# Antibody Fv variants against a Gemella FeS cluster biogenesis domain-containing protein

Target sequence: MANTDNQLILITDVAVGKFQEMLFDADKRDSYLKISIALEGTQMHYAIDIKDELEDGDKVLNFGDLKVLVNEEDELLLKGLEIDYVQDEYGSEFTLHNPNMIEIYDDEDGGCCGNGCCCG

Starting Fv, with each chain numbered sequentially: VH: EVQLVESGGGLVQPKGSLKLSCAASGFSSLFDSLNWVRQAPGKGLEWVARINGPSSDYATYYADSVKDRFTISRDDSQSMLYLQMNNLKTEDTAMYYCVREDLLWDPDNHRINIFYWGQGTLVTVSA VL: DIQMTQSTSSLSASLGDRVTISCRASQDISKYLNWYQQKPDGTVKVLIYYANNLHSGVPSRFSGSGSGTDYSLTISNLEQEDIATYFCQQSGSPRWTFGGGTKLEIK

Structure prediction before any mutation:
């Protein structure tokens, strides 16, 4: 299977290394990491799973020895997804961000209220 | 579809032991936690124990009421969750539920947790 | 541990009513608040996750709101099948805690 969309998803070298470590620790080093869209009601979420086999429509993306599956039905929504692994004083976590996706901005941040047309 | 099926409940005498199992089919896990939650007759829900998946080094947590008596474990190769219950007390009488928490991400980089529940297995601790 | 308080232990309401159930956490839980429905037969169903997200298969007459320490579940246009006990639960800590439950009855 040709990897004609190597830029579909961006995974940082740090995140690749951490995924490989986790697969190794789970005794799944030959498995695939599947990245997909999970719909819960009307809410769209990203999901990351382990798969041992390809399913119809799966494309394989290679990040060194890490093999990643993306199904063609999810491809449009996954395009541009950036995955990183960050460490700070509160611990370590994966971050998933897609600059091509626009969420409805909530009012939790400093751009809320007291500006223009919002409640004040 | 994720399905959770508990088994191993039954009648046991105080200070006895019992091992609960939960078959957790329909998922594969880097980013999950598996939990036991119980409900004593006529009472509310009480969290009992947690075991994280590989992303968090299978870390375990216990409610104070069961610490040092109960041991949670998981076997990801067989998709099984276990609860070893030792030195049982009458207050451990309850319906025990297997609960899976999946970690997902929404598009604005918020971590989101989705939960799946089994139907429970009854444990009765009676002299 | 984070304490979860549902100040109302039981409610009676009429069919078609709008009902609101409150839940308060002893500290900020950053919207990691879930709502569960337990039917009289004991089955537990997830209604709401992350304070205001509707779980798959849950009717749109259910909604959640809140942030910080104060959260609520609203049922609009109450139906007979909504007879149940409703629990809130925080998942902002590995050590989950549940509210005491609110039993809803149709009068």
């Amino acid at each position: 299977m040709a990897n004609t969309d190597n830029q579909l998803i961006l995974i940082t070298d740090v995140a690749v290394g951490k995924f490989q470590e986790m697969l190794f620790d789970a005794d799944k080093r030959d498995s695939y990491l599947k990245i997909s869209i999970a719909l819960e009601g009307t809410q769209m979420h990203y999901a990351i799973d382990i798969k041992d086999e390809l399913e119809d429509g799966d494309k394989v993306l290679n990040f060194g020895d890490l093999k990643v599956l993306v199904n063609e039905e999810d491809e449009l929504l996954l395009k541009g997804l950036e995955i990183d692994y960050v460490q700070d004083e509160y611990g370590s976590e994966f971050t998933l961000h897609n600059p091509n996706m626009i969420e409805i901005y909530d009012d939790e941040d400093g751009g809320c209220c007291g500006n223009g047309c919002c409640c004040g | 579809e994720v399905q959770l099926v508990e088994s191993g409940g039954g009648l046991v005498q105080p200070k006895g032991s019992l091992k609960l199992s939960c078959a957790a089919s329909g998922f594969s896990s880097l980013f999950d936690s598996l939990n036991w939650v119980r409900q004593a007759p006529g009472k509310g829900l009480e969290w009992v124990a947690r075991i994280n998946g590989p992303s968090s080094d299978y870390a375990t947590y216990y409610a104070d009421s069961v610490k040092d008596r109960f041991t949670i474990s998981r076997d990801d190769s067989q998709s099984m969750l276990y609860l070893q219950m030792n030195n049982l007390k009458t207050e451990d009488t309850a319906m025990y539920y297997c609960v899976r928490e999946d970690l997902l991400w929404d598009p604005d980089n918020h971590r989101i947790n989705i939960f799946y529940w089994g139907q429970g297995t009854l444990v009765t601790v009676s002299a | 541990d984070i304490q979860m308080t549902q100040s109302t232990s039981s409610l009676s309401a009429s069919l078609g009513d709008r009902v609101t159930i409150s839940c308060r956490a002893s500290q900020d839980i950053s919207k990691y608040l879930n709502w569960y429905q337990q039917k009289p037969d004991g089955t537990v169903k997830v209604l709401i996750y992350y304070a205001n997200n509707l779980h798959s298969g849950v009717p749109s007459r259910f909604s959640g709101s809140g942030s910080g320490t104060d959260y609520s579940l609203t049922i609009s246009n109450l139906e007979q099948e909504d007879i149940a006990t409703y629990f809130c639960q925080q998942s902002g800590s590995p050590r989950w805690t549940f509210g005491g439950g609110t039993k809803l009855e149709i009068k």

All structures and binding effects described here, however plausible, are computed and have not been measured.

## Heavy-chain D106S

D106S in CDR-H3 leaves predicted binding unchanged. The aspartate only grazes target M44, H45 and Y46, and serine is similarly peripheral, so the charge appears to contribute little.

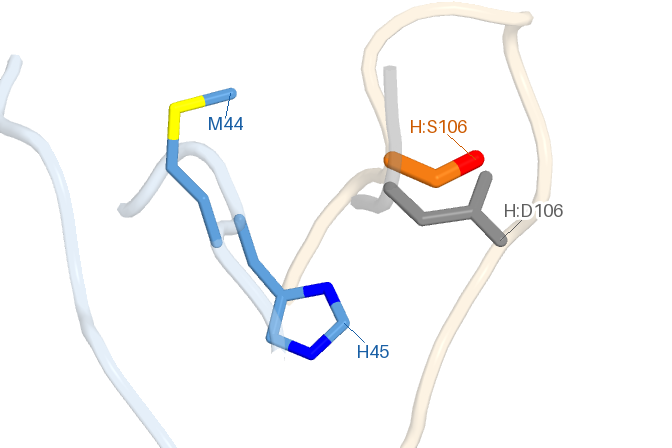
Heavy-chain D106S near target M44 and H45, with the old side chain gray, the new one orange and target residues blue. In every panel, a dashed line is a polar contact in that particular model; only those that persist from model to model count as bonds in the text.

## Heavy-chain S28F

S28F in CDR-H1 is predicted to be neutral. Like serine, phenylalanine rests against target I50, and it adds a backbone hydrogen bond there, while heavy-chain F27 reaches target D49. These additions bring no evident benefit.

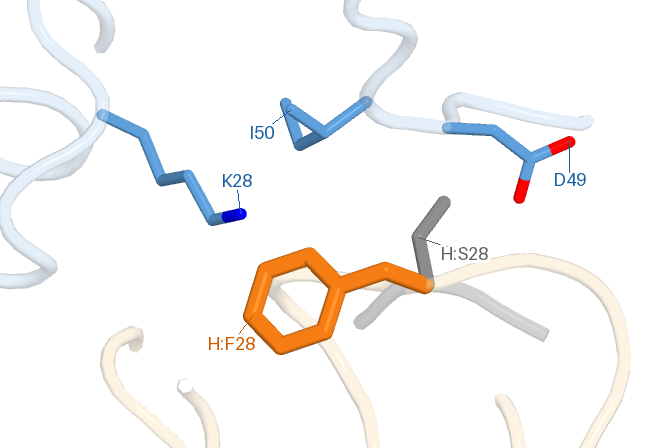
Heavy-chain S28F with target K28, D49 and I50.

## Heavy-chain F31L, D108G and N113Y

Combining F31L in CDR-H1 with D108G and N113Y in CDR-H3 gives a variant that ranks level with the baseline. Leucine keeps the hydrophobic contacts with target I48 and F94 but loses F19 and M22. Positions 108 and 113 make no stable contact before or after. A smaller nonpolar residue seems tolerated at 31, although opposing effects could be canceling.

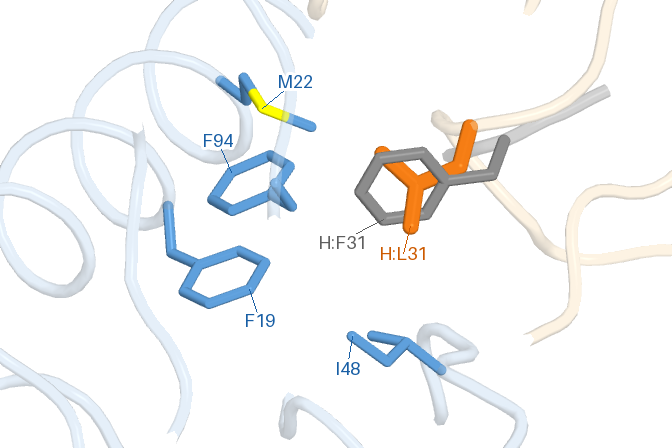
Heavy-chain F31L with target F19, M22, I48 and F94.

## Heavy-chain S28D

Predicted binding is unchanged by S28D. Where serine lies against target I50, aspartate touches D49, forms a backbone hydrogen bond with I50 and makes a salt bridge with K51. The cost of desolvating a charge beside acidic D49 may offset the ion pair.

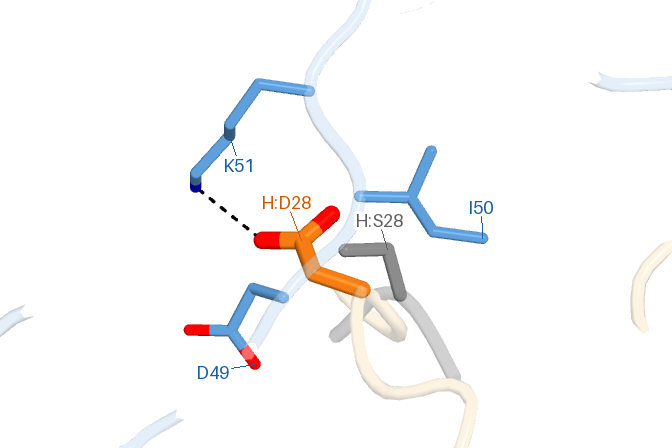
Heavy-chain S28D with target D49, I50 and K51.

## Heavy-chain S55N

The CDR-H2 substitution S55N is neutral in the prediction. Both small polar side chains lie against M22 on a target helix, and the amide finds no new partner.

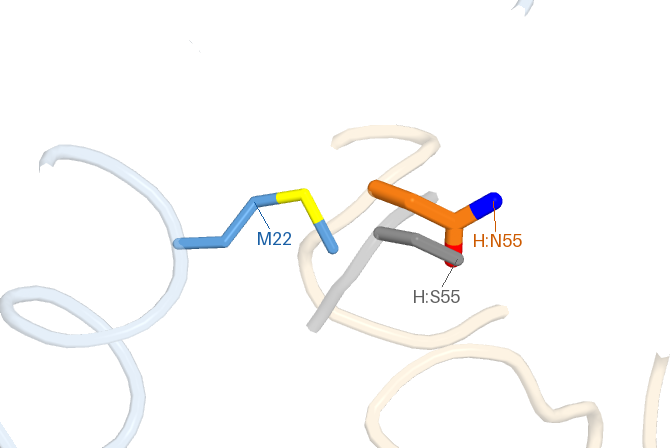
Heavy-chain S55N beside target M22.

## Heavy-chain Y58W

With Y58W in CDR-H2, the variant ranks about the same as the baseline. Tyrosine skims target A26, whereas tryptophan leans on D25. An acidic side chain probably offers the larger ring little hydrophobic surface to bury.

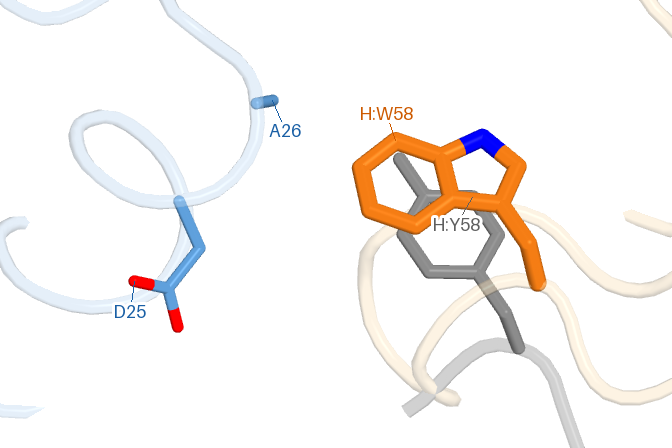
Heavy-chain Y58W with target D25 and A26.

## Heavy-chain N109I

N109I in CDR-H3 is predicted to be deleterious. Asparagine contacts target T95 and hydrogen-bonds to the backbone of L96. Isoleucine touches L96 and H97 but cannot form that side-chain bond, and its bulky, β-branched shape may fit poorly against this strand. The starting design remains the baseline.

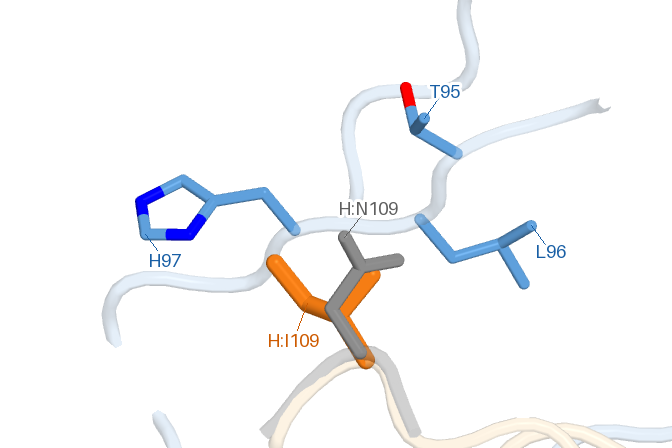
Heavy-chain N109I with target T95, L96 and H97.

## Heavy-chain S28D, L30I and I112P

The variant with S28D and L30I in CDR-H1 and I112P in CDR-H3 ranks worse. Position 28 gives up target I50 and only brushes D49, while position 30 retains M22 and I50, and position 112 retains H45. The contacts do not clearly explain the decline. Since S28D alone is neutral, altered branching at 30 or a proline constraint on the loop may be involved.

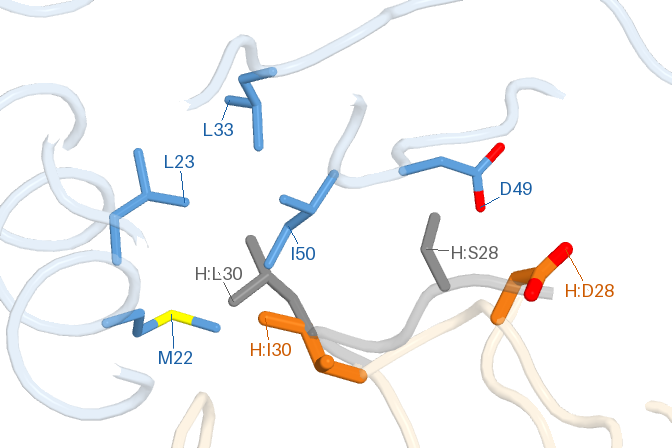
Heavy-chain L30I and S28D with target M22, L23, L33, D49 and I50.

## Heavy-chain L30N and F31Y with light-chain S56D

Predicted binding is sharply reduced when heavy-chain L30N and F31Y accompany light-chain S56D in CDR-L2. The complex cannot be modelled reliably, so only the former contacts offer clues. Heavy-chain L30 and F31 cover a hydrophobic patch of target F19, M22, I48, I50 and F94, where polar groups may be costly to bury. Light-chain S56 hydrogen-bonds to target E40 and G41, and aspartate could repel E40. Any of the three could be responsible.

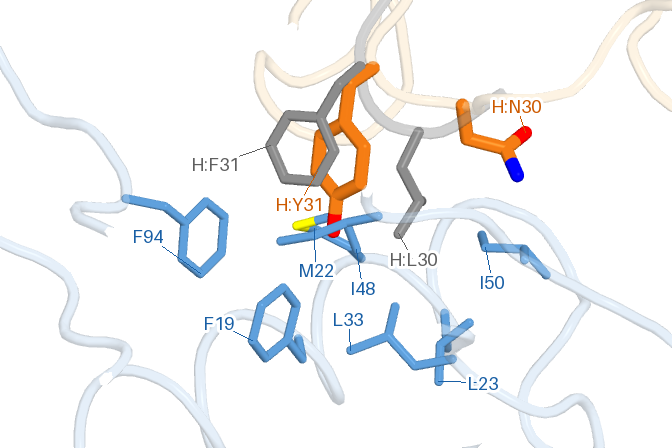
Heavy-chain L30N and F31Y with target F19, M22, L23, L33, I48, I50 and F94.

## Heavy-chain D108L

D108L in CDR-H3 improves predicted binding. Aspartate has no lasting target contact, whereas leucine settles against I102 and Y105 on a target helix. Nearby, heavy-chain N109 and R111 gain contacts along the target strand from F94 to H97, while light-chain Y49 loses its hydrogen bond to target H45. Covering nonpolar surface and removing a charge near an acidic target plausibly account for the gain. This variant becomes the baseline.

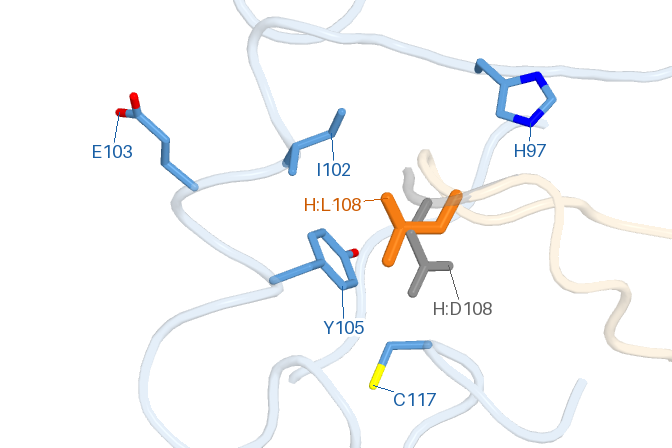
Heavy-chain D108L with target H97, I102, E103, Y105 and C117.

## Heavy-chain D106N and P107D with light-chain Y49V

Heavy-chain D106N and P107D, together with the light-chain framework substitution Y49V, are predicted to be deleterious. N106 gains a firmer contact with target H45, but the light-chain valine scarcely reaches target E40, which tyrosine contacts. Replacing P107 preserves contact with target N98 and M101 and adds H97, yet gives up M44, Y46 and Y105. Heavy-chain L108 also loses target I102 and Y105. Exchanging a rigid proline for a charge may unseat the loop tip, though that effect is not isolated.

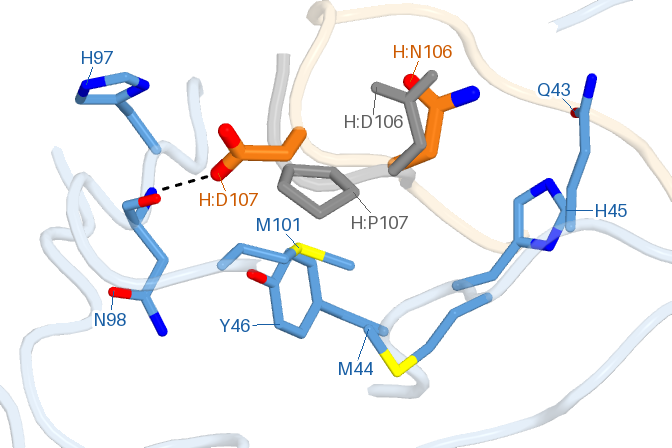
Heavy-chain P107D and D106N with target Q43, M44, H45, Y46, H97, N98 and M101.

## Light-chain Y49N

Y49N is predicted to be neutral. The shorter asparagine all but loses the contact that tyrosine makes with target E40, suggesting that the ring is dispensable in this baseline.

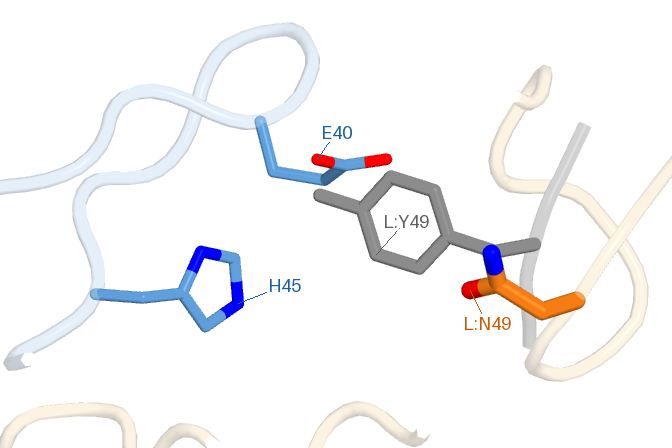
Light-chain Y49N with target E40 and H45.

## Heavy-chain P54I

The CDR-H2 variant P54I ranks better and is carried forward. Proline only skims target M22 and A26, while isoleucine rests on D25. Heavy-chain S28 and S29 also gain hydrogen bonds to target D49, although heavy-chain L30 loses target L23. The benefit may come from a closer fit against the helix, or from a freer backbone that lets the neighboring loops settle.

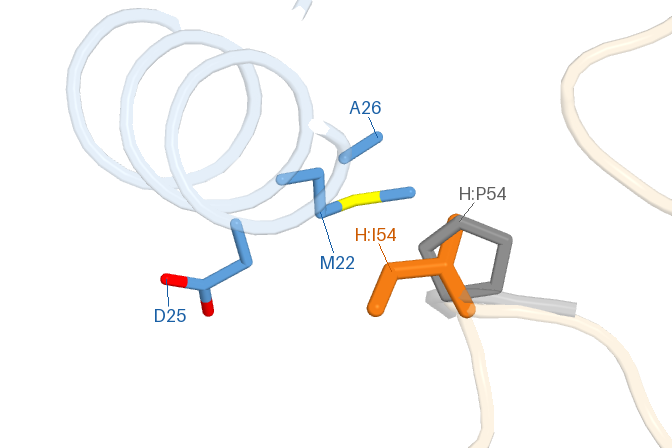
Heavy-chain P54I with target M22, D25 and A26.

## Heavy-chain L104Y

L104Y in CDR-H3 leaves predicted binding unchanged and is not adopted. Tyrosine keeps the leucine contacts with target H45, Y46 and A47 and extends to A38. This strand surface seems to accommodate a ring without favoring it.

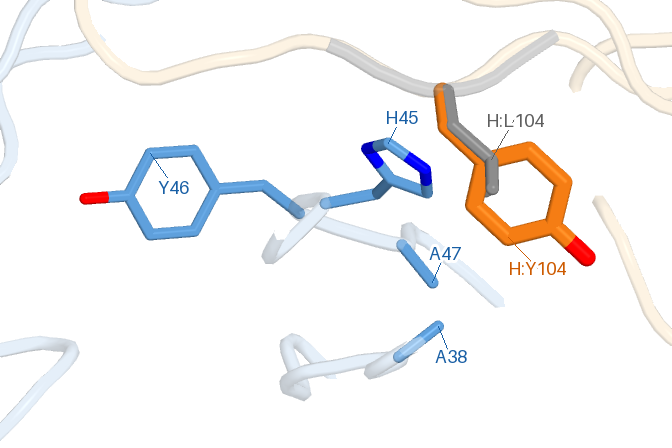
Heavy-chain L104Y with target A38, H45, Y46 and A47.

## Heavy-chain S28T, L104Y and N109G

Predicted binding is improved by S28T, L104Y and N109G together, and all three are kept. T28 loses the serine contacts with target D49 and I50, Y104 covers target A38, H45 and A47, and G109 gives up the hydrogen bonds to target L96. Elsewhere, heavy-chain F31 gains target I50, heavy-chain I54 gains M22, and heavy-chain S55 hydrogen-bonds to Y85, while heavy-chain L30 loses F19 and M22.

L104Y is neutral alone, and neither of the others is isolated, so the gain cannot be assigned. Glycine may let the loop relax where isoleucine adds awkward bulk, and the asparagine hydrogen bond appears nonessential in this combination.

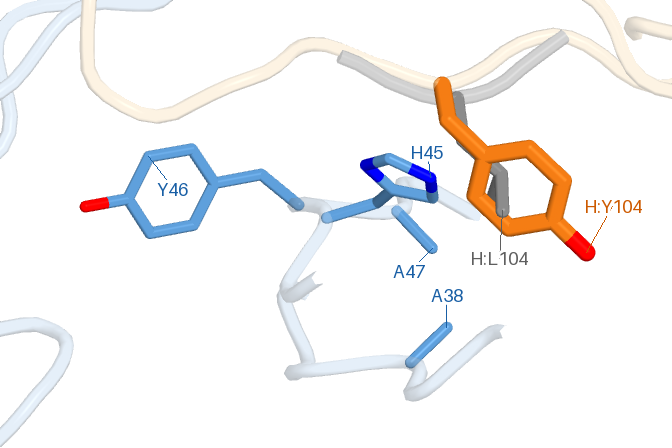
Heavy-chain L104Y in the triple variant, with target A38, H45, Y46 and A47.

## Final design

The best design carries heavy-chain S28T, P54I, L104Y, D108L and N109G. It ranks far better than the starting design, and its interface is predicted with confidence.

Final sequence: VH: EVQLVESGGGLVQPKGSLKLSCAASGFTSLFDSLNWVRQAPGKGLEWVARINGISSDYATYYADSVKDRFTISRDDSQSMLYLQMNNLKTEDTAMYYCVREDLYWDPLGHRINIFYWGQGTLVTVSA VL: DIQMTQSTSSLSASLGDRVTISCRASQDISKYLNWYQQKPDGTVKVLIYYANNLHSGVPSRFSGSGSGTDYSLTISNLEQEDIATYFCQQSGSPRWTFGGGTKLEIK

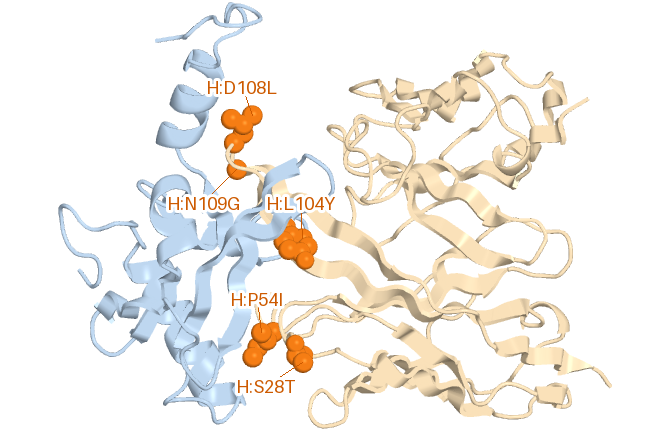
The final complex, with the target pale blue, the binder pale orange and side chains that differ from the start as orange spheres.

## What the predictions favor

The modelled interface rests on nonpolar heavy-chain side chains. F31 covers target M22, I48, I50 and F94, with I54 also on M22. W105 lies against target Y46, I48, F94 and L96 and pairs with the Y46 backbone. P107 meets target M101 and Y105, and L108 meets I102. Single substitutions support aliphatic residues at heavy-chain 54 and 108, while 104 accepts leucine or tyrosine. The role of W105 is inferred from contacts alone.

Around this core, small hydrogen-bonding residues suit the acidic target surface: heavy-chain S55 and S56 engage target E93, and light-chain H55 and S56 engage E40. Heavy-chain D57 pairs with target K18, though it lies close to the like-charged E21.

The predictions disfavor isoleucine at heavy-chain 109, where asparagine or glycine is accommodated. Evidence from combined substitutions also argues for caution with added polarity at heavy-chain 30 and 31, proline at heavy-chain 112, and aspartate at heavy-chain 107 or light-chain 56. Extra peripheral contacts, as at heavy-chain 28 and 58, do not by themselves improve predicted binding.